The target is D-ribose pyranase from Oscillospiraceae.

Target sequence: MLETGLINRPMSDLLVSLGHTDCIAIADAGLPLPVGVPVVDVSLKVNMPTMTDVLEEVLQYFLCERYLLAAELERANPSIYRQTTDLLQKSLGAPEREIINHEDLKRKLSSCKGIIRTGDFHAYSNVLLYAGSSSRFTRECT

Starting nanobody binder, numbered sequentially along its chain: QVQLQESGGGLVQPGGSLRLSCAASGTGYRIPGMGWYRQAPGKERELVASIKQLGKIEYAESVEGRFTISRDNVKNTLYLQMNSLKPEDTAMYYCRDLLRQSWGQGTQVTVSS

Computed backbone of the complex, before any changes:
């Protein structure tokens, strides 16, 4: 029997497509999404899955080097903020945390390679993730 | 573009031990989810053990308690410690990147007297 890793095919296809420094977002249920950015909608019902549910699964397979959270998240939902930073702190990428205001986070969505839409109804439960290097580059000189 | 190279296979008597290694090429590159698979003659490739970034480990029932998967994140190397080997463990063993589904070339393990 072949074990399958990430069983959601659109999500795994998105993750495989990322080059170094490419960005994805994991978005709550209400985040306005820009036109022209691919969306992988995994929502089922209210708070299923949450942003942190999806983040935990993505991080099994995704090397993240930097992430963005809205400042409003910590103020409005401190437990979700803590869960998010704890998950990322455990990951191999040792990702750098960046805090921006929610309006600036929304403006950055158009530069993402894809957005994963969750069923999360907690305000400001959005995270942008920047891919770390996962491939060798050929160089003639070092 | 990750290249996977297995090593450490060989011929061993029943009850013996081997340690397989899988080097993921690319200095400084890491693969968060990796696994060991095996294929015996005439059988389908099957999962032996997997390890994922946040510490999730799975073993096939047939090897649990005898095999241990581990990784060295500094060396970017995956290991499989195989103890109490049985003739039924005879197979080609493959390392796999669980997201990209890429395979190494394999290393042969043969358990016979």
């Amino acid at each position: 029997m072949l074990e399958t890793g990430l069983i959601n095919r659109p999500m795994s296809d998105l993750l495989v497509s990322l080059g170094h420094t490419d960005c994805i977002a994991i978005a709550d249920a209400g985040l306005p999404l820009p036109v022209g950015v691919p969306v992988v909608d995994v929502s089922l019902k209210v708070n299923m899955p949450t942003m942190t549910d999806v983040l935990e699964e993505v991080l099994q397979y995704f090397l993240c080097e930097r992430y963005l959270l809205a400042a409003e998240l910590e103020r409005a939902n401190p437990s979700i903020y803590r869960q998010t930073t704890d998950l990322l702190q455990k990951s191999l990428g040792a990702p750098e945390r960046e805090i921006i205001n929610h309006e600036d986070l929304k403006r950055k969505l158009s530069s993402c390679k894809g957005i994963i839409r969750t069923g999360d109804f907690h305000a400001y439960s959005n995270v942008l993730l920047y891919a770390g290097s996962s491939s060798r580059f050929t160089r003639e000189c070092t | 573009q990750v290249q996977l190279q297995e090593s450490g296979g060989g011929l061993v008597q029943p009850g013996g031990s081997l340690r397989l290694s899988c080097a993921a090429s690319g200095t400084g590159y890491r693969i968060p989810g990796m696994g060991w698979y095996r294929q015996a003659p005439g059988k389908e490739r099957e999962l032996v053990a997997s390890i994922k970034q946040l510490g999730k480990i799975e073993y096939a029932e047939s090897v649990e308690g005898r095999f241990t998967i581990s990784r060295d994140n500094v060396k970017n190397t995956l290991y499989l410690q195989m103890n109490s080997l049985k003739p039924e463990d005879t197979a080609m063993y493959y390392c796999r990147d669980l997201l990209r589904q890429s395979w190494g070339q394999g290393t042969q393990v043969t358990v016979s007297s």

Every structure and binding outcome described here is computed rather than measured.

## Design 1

Should I worry that mutating the binder's leucine 99 to valine might wreck binding?

Yes, binding is predicted to worsen greatly, so the starting design remains the baseline. Leu99, in the CDR3 loop, rests against the target's Ser12, Leu15, Val16 and Tyr61, a largely hydrophobic patch. With Val99, the binder has no reliable placement on the target. Valine is also hydrophobic, but it is shorter and branches closer to the backbone, so it probably cannot fill the same space.

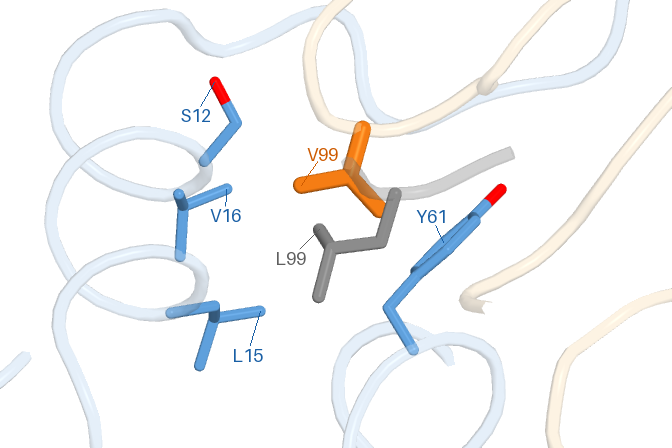
Leucine 99 to valine, with the old side chain in gray, the new one in orange, and target residues Ser12, Leu15, Val16 and Tyr61 in blue. Only one of the repeated predictions is pictured each time, with dashes for its possible hydrogen bonds; the discussion ignores those that don't recur across predictions.

## Design 2

Should I expect mutating the binder's tyrosine 29 to arginine to leave binding intact, or change it?

Expect a large change for the worse in predicted binding, and the same baseline. Tyr29, in CDR1, lies against the target's Ser134. Arginine replaces its flat ring with a flexible, charged chain, which may suit that surface poorly or unsettle the loop. The modelled complex is too uncertain to show which.

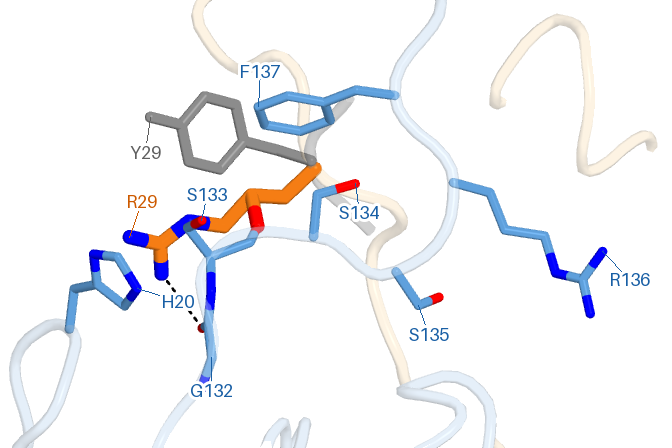
Tyrosine 29 to arginine, near the target's His20 and the stretch from Gly132 to Phe137.

## Design 3

Could you check whether mutating the binder's glycine 26 to histidine and leucine 54 to phenylalanine gives the target a stronger partner than the baseline?

No, the prediction is a weaker partner with no dependable pose, and neither mutation is kept. Gly26, in CDR1, has no lasting contact with the target, while Leu54, in CDR2, nestles against the target's Gln60, Lys90 and Ser91. A rigid phenyl ring may crowd that site, or losing glycine may restrict CDR1. The two effects cannot be separated here.

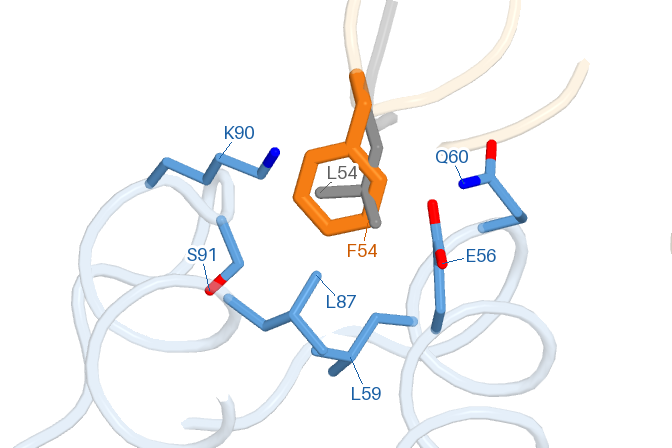
Leucine 54 to phenylalanine, among target residues Glu56, Leu59, Gln60, Leu87, Lys90 and Ser91.

## Design 4

Can you tell me whether mutating the binder's tyrosine 29 to phenylalanine and leucine 99 to arginine damages the interface?

Yes, predicted binding suffers badly, and the baseline stands. Phenylalanine removes the hydroxyl from the ring beside the target's Ser134. Arginine brings a charge to the patch around the target's Leu15, Val16 and Tyr61, where burying it would probably be costly. No trustworthy pose emerges, and this pair alone cannot apportion the blame.

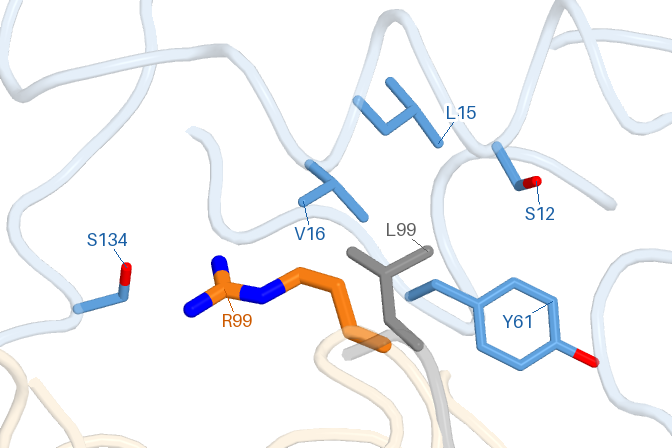
Leucine 99 to arginine, laid onto the baseline's pose, with target residues Ser12, Leu15, Val16, Tyr61 and Ser134.

## Design 5

What does mutating the binder's leucine 98 to lysine do to the interaction with the target?

It is predicted to loosen the interaction sharply, so Leu98 stays. In the baseline this CDR3 residue leans on the target's Tyr61, whereas the lysine design cannot be placed with confidence. A likely reason is that lysine's charged tip needs water or a polar partner, making it a poor substitute in a nonpolar contact.

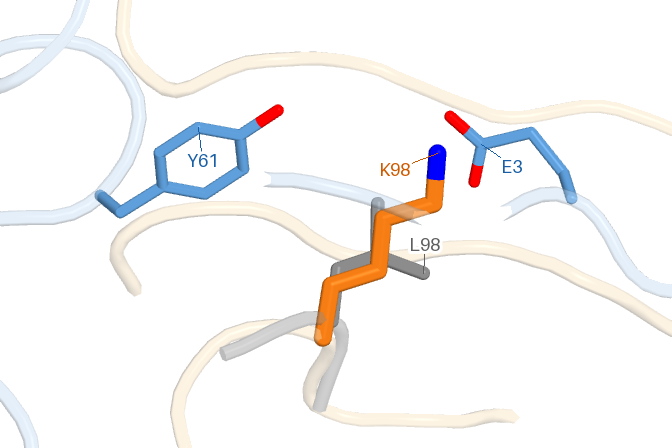
Leucine 98 to lysine, laid onto the baseline's pose, with the target's Glu3 and Tyr61.

## Design 6

Gain, loss or no change from mutating the binder's tyrosine 29 to phenylalanine on its own?

A large predicted loss, and the mutation is dropped. Phenylalanine retains the ring, yet the binder no longer settles into a clear pose. The hydroxyl therefore seems to matter, although Tyr29's packing against the target's Ser134 does not explain why. This mutation could also account for the loss in design 4, which leaves the effect of Arg99 unknown.

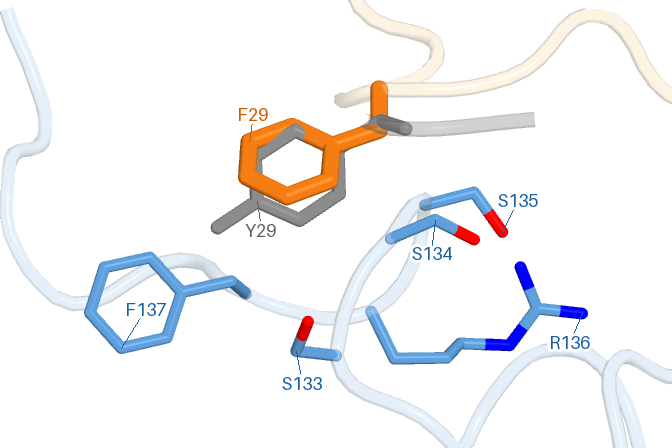
Tyrosine 29 to phenylalanine, beside target residues Ser133 to Phe137.

## Design 7

Is there reason to fear that mutating the binder's arginine 100 to isoleucine will harm binding?

Yes, binding is predicted to worsen, and the baseline keeps Arg100. This CDR3 residue touches the target's Val16. Isoleucine might seem a natural match for valine, but it leaves the binder's placement uncertain. Arginine may be better able to lay its long stem against Val16 while holding its charge in water.

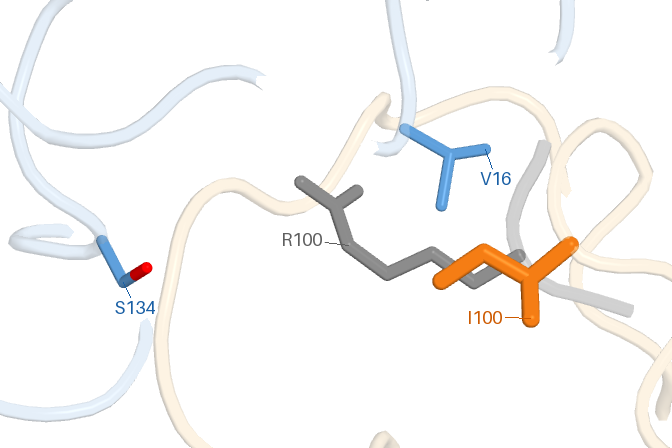
Arginine 100 to isoleucine, with the target's Val16 and Ser134.

## Design 8

Will mutating the binder's glutamine 53 to asparagine and glutamine 101 to glutamate leave binding intact, or change it?

It should leave predicted binding about the same, so the baseline is retained. Gln53, in CDR2, hydrogen bonds to the backbone of the target's Leu59, Phe62 and Leu92. The shorter Asn53 preserves those bonds and adds a backbone-to-backbone bond with the target's Gln60, but stops packing against its Ser91.

Elsewhere, the binder's Leu47 picks up the target's Leu2, and the binder's Leu54 reaches the target's Glu56. Position 101, in CDR3, makes no steady contact before or after. Extra contacts do not necessarily improve a prediction.

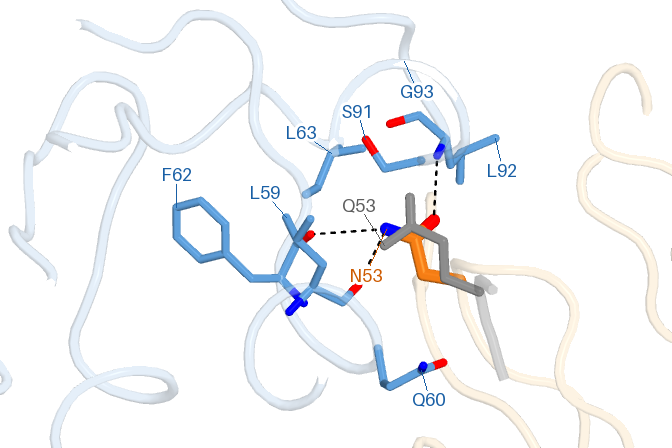
Glutamine 53 to asparagine, with target residues including Leu59, Gln60, Phe62, Ser91 and Leu92.

## Design 9

Could you check whether mutating the binder's tyrosine 29 to phenylalanine and glycine 33 to isoleucine makes a stronger partner than the baseline?

No, it is modelled as a weaker one, and neither mutation is carried forward. In the baseline's CDR1, Tyr29 meets the target's Ser134, and Gly33 only grazes the target's Gln60. The loss is milder than with Phe29 alone, which suggests that a side chain at position 33 partly compensates. Without a reliable pose, there are no new contacts to show how.

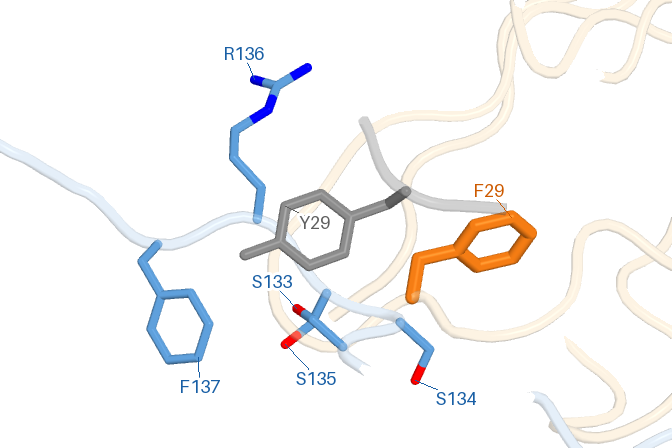
Tyrosine 29 to phenylalanine, laid onto the baseline's pose beside target residues Ser133 to Phe137.

## Design 10

Can you tell me whether mutating the binder's glutamine 53 to glycine damages the interface?

No, predicted binding benefits greatly, and this design becomes the baseline. Gln53's side-chain hydrogen bonds to the target's Leu59, Phe62 and Leu92 disappear. Instead, Gly53 bonds through its own backbone to the backbone of the target's Gln60 and Leu92.

The binder's Arg30, Pro32 and Leu54 also gain contacts, with the target's Leu63, Leu92 and Glu56 respectively. Removing the side chain probably lets CDR2 sit closer and brings CDR1 along, whereas merely shortening it to asparagine may leave too much in the way.

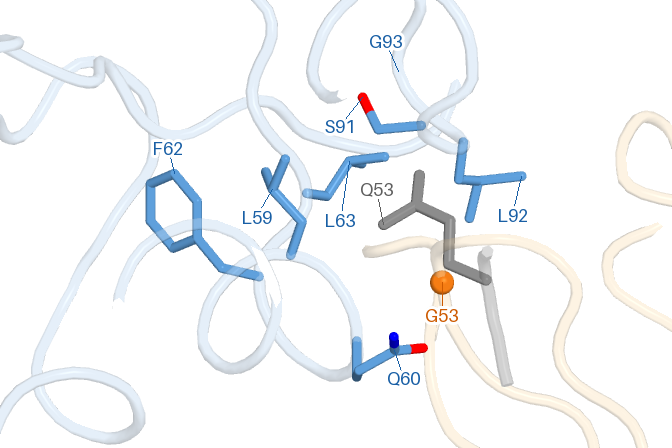
Glutamine 53 to glycine, with target residues including Leu59, Gln60, Phe62, Leu63 and Leu92.

## Design 11

What does mutating the binder's proline 32 to valine and glycine 33 to alanine do to the interaction?

It tightens the predicted interaction, and both mutations join Gly53 in the baseline. Pro32, in CDR1, touches the target's Tyr61, Phe62, Leu63 and Leu92, of which Val32 keeps Tyr61 and Leu92. Where Gly33 skims the target's Gln60, Ala33 sits against Tyr61.

The binder's Leu99 gains the target's Leu6, while the binder's Tyr29, Asn73 and Leu98 lose their packing with the target's Ser133, Leu92 and Tyr61 respectively. Alanine's methyl may cover Tyr61 better, consistent with the hint from design 9, or replacing proline may relax the loop. Neither mutation can take sole credit.

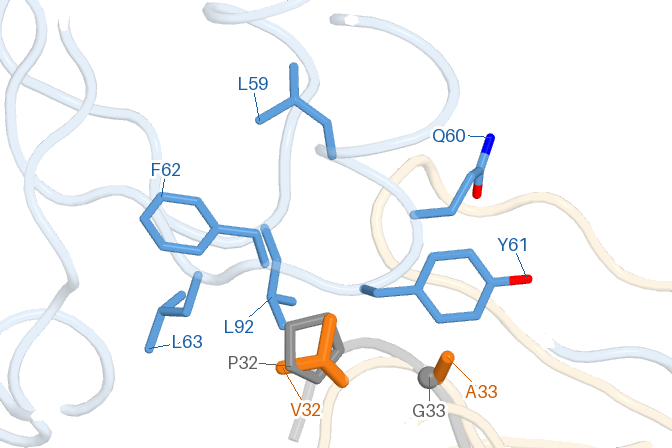
Proline 32 to valine and glycine 33 to alanine, with target residues Leu59 to Leu63 and Leu92.

## Design 12

Gain, loss or no change from mutating the binder's leucine 98 to valine and leucine 99 to phenylalanine?

A large loss in computed binding, so both leucines stay. Leu98 brushes the target's Thr4, Gly5, Leu6 and Tyr61, while Val98 settles against Thr4. Phe99 meets the same target residues as Leu99: Leu6, Ser12, Leu15, Val16 and Tyr61. The contacts therefore do not explain the loss. The ring may be too bulky for a patch that suits leucine, though Val98 could contribute too.

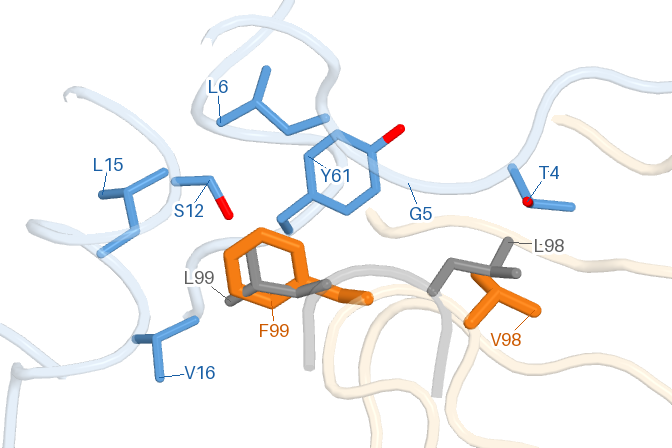
Leucine 98 to valine and leucine 99 to phenylalanine, with target residues including Thr4, Leu6, Leu15, Val16 and Tyr61.

## Design 13

Should I worry that mutating the binder's glutamate 58 to lysine might spoil binding?

No, it seems to leave predicted binding alone, and the baseline is unchanged. Glu58, in CDR2, has no persistent contact, and Lys58 only just reaches the target's Glu3. Opposite charges can attract, but such a glancing encounter probably contributes little.

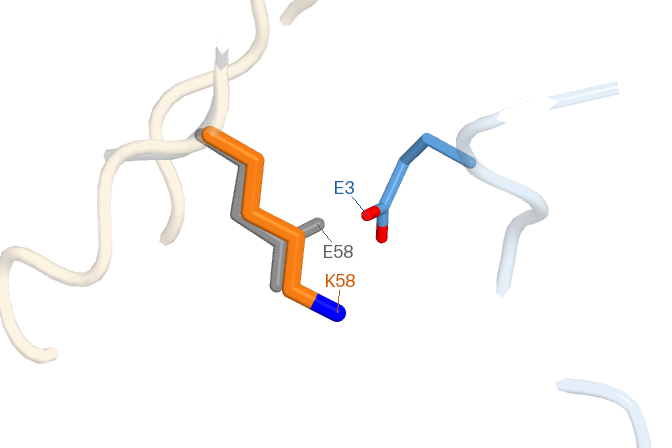
Glutamate 58 to lysine, with the target's Glu3.

## Design 14

Should I expect mutating the binder's leucine 54 to valine and leucine 99 to glutamate to preserve binding, or change it?

Expect a change: predicted binding is far worse, with no credible pose, and both mutations are discarded. Leu54 lies against the target's Glu56, Leu59, Gln60, Lys90 and Ser91, and valine may be too short to span them. Glutamate puts a charge where Leu99 meets the target's nonpolar Leu6, Leu15 and Val16. Either mutation, or both, could be responsible.

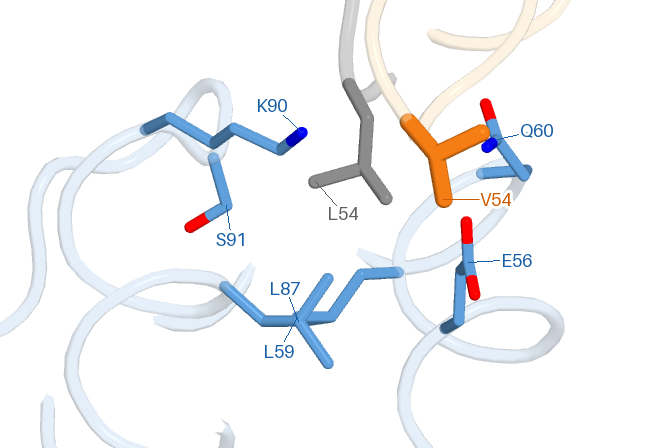
Leucine 54 to valine, laid onto the baseline's pose among target residues Glu56, Leu59, Gln60, Leu87, Lys90 and Ser91.

## Design 15

Could you check whether mutating the binder's glycine 53 to glutamine and leucine 54 to asparagine gives the target a stronger partner?

No, a much weaker one is predicted, and the baseline holds. The binder shifts to a different pose. Gly53's backbone bonds with the target's Gln60 and Leu92 give way to bonds from Gln53 to the target backbone at Leu59, Phe62, Cys64 and Ser91. Asn54 exchanges leucine's broad packing for contact and a hydrogen bond with the target's Gly93. Given design 10, restoring glutamine probably explains part of the loss, while asparagine's share is unknown.

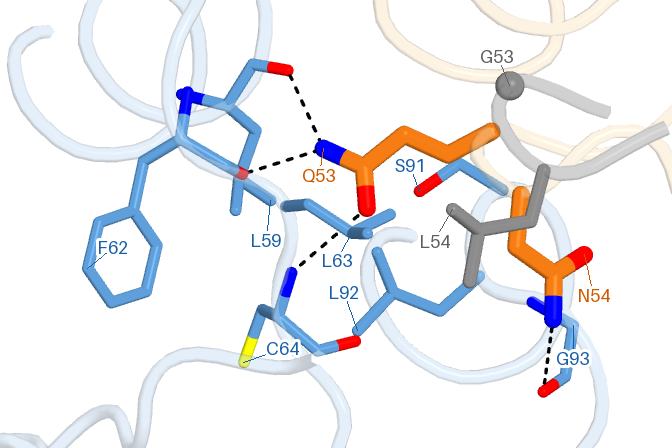
Glycine 53 to glutamine and leucine 54 to asparagine, with the old binder laid onto the new pose near target residues including Leu59, Phe62, Cys64 and Gly93.

## Design 16

Can you tell me whether mutating the binder's arginine 30 to glutamine and serine 50 to isoleucine damages the interface?

No, binding is predicted to benefit, and both mutations enter the baseline. In CDR1, Gln30 keeps Arg30's contacts with the target's Leu63 and Ser134 and adds Phe137. In CDR2, Ser50 has no steady contact, while Ile50 lightly touches the target's Thr4.

The binder's Gly28 also gains a backbone-to-backbone hydrogen bond with the target's Ser134, and its framework residue Asn73 regains the target's Leu92. A smaller, neutral residue at position 30 may let CDR1 fit more closely, but its effect cannot be separated from that of Ile50.

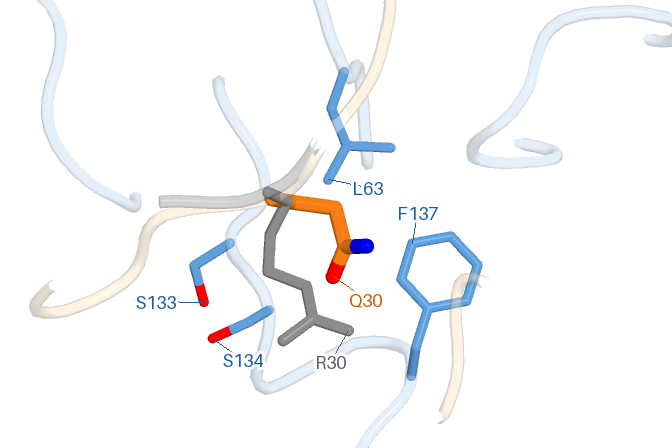
Arginine 30 to glutamine, with target residues Leu63, Ser133, Ser134 and Phe137.

## What the target wants

Design 16 is the best overall, with a confidently modelled interface and far better predicted binding than the start. It carries arginine 30 to glutamine, proline 32 to valine, glycine 33 to alanine, serine 50 to isoleucine and glutamine 53 to glycine.

Its sequence: QVQLQESGGGLVQPGGSLRLSCAASGTGYQIVAMGWYRQAPGKERELVAIIKGLGKIEYAESVEGRFTISRDNVKNTLYLQMNSLKPEDTAMYYCRDLLRQSWGQGTQVTVSS

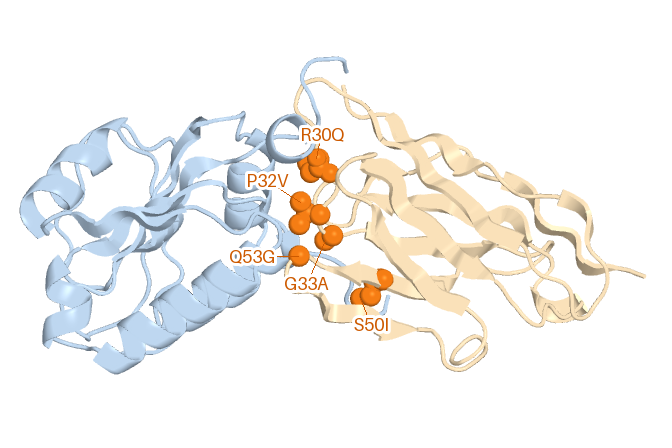
The whole final complex, with the target in pale blue, the binder in pale orange and the side chains that differ from the start as orange spheres.

The predictions favor a binder that surrounds the target's Tyr61, using Val32, Ala33 and Leu99 for nonpolar packing and Lys52 for both packing and a hydrogen bond. The clearest single gain comes from glycine at binder position 53, whose backbone pairs with that of the target's Gln60 and Leu92. Leucine is favored at binder position 99, against the target's Leu15 and Val16, and appears to suit position 54, although replacements there come only in paired mutations.

Around this core, the predictions favor the binder's Gln30 and Ile50 as a pair, with CDR1 lying along the target's Ser134 and Phe137. The binder's Tyr37 hydrogen bonds to the target's Thr4, with its Leu47 and Leu98 packed alongside, and its Arg71 and Asn73 rest on the target's Leu92.

The predictions argue against shortening the binder's Leu99, putting lysine in place of Leu98 or trading Arg100 for isoleucine. Designs with a charged or aromatic residue at position 99 also fare poorly, though each carries a second mutation. The binder's Tyr29 is best left alone: it is not among the final design's main contacts, but both arginine and phenylalanine there sharply weaken the starting design's predicted binding.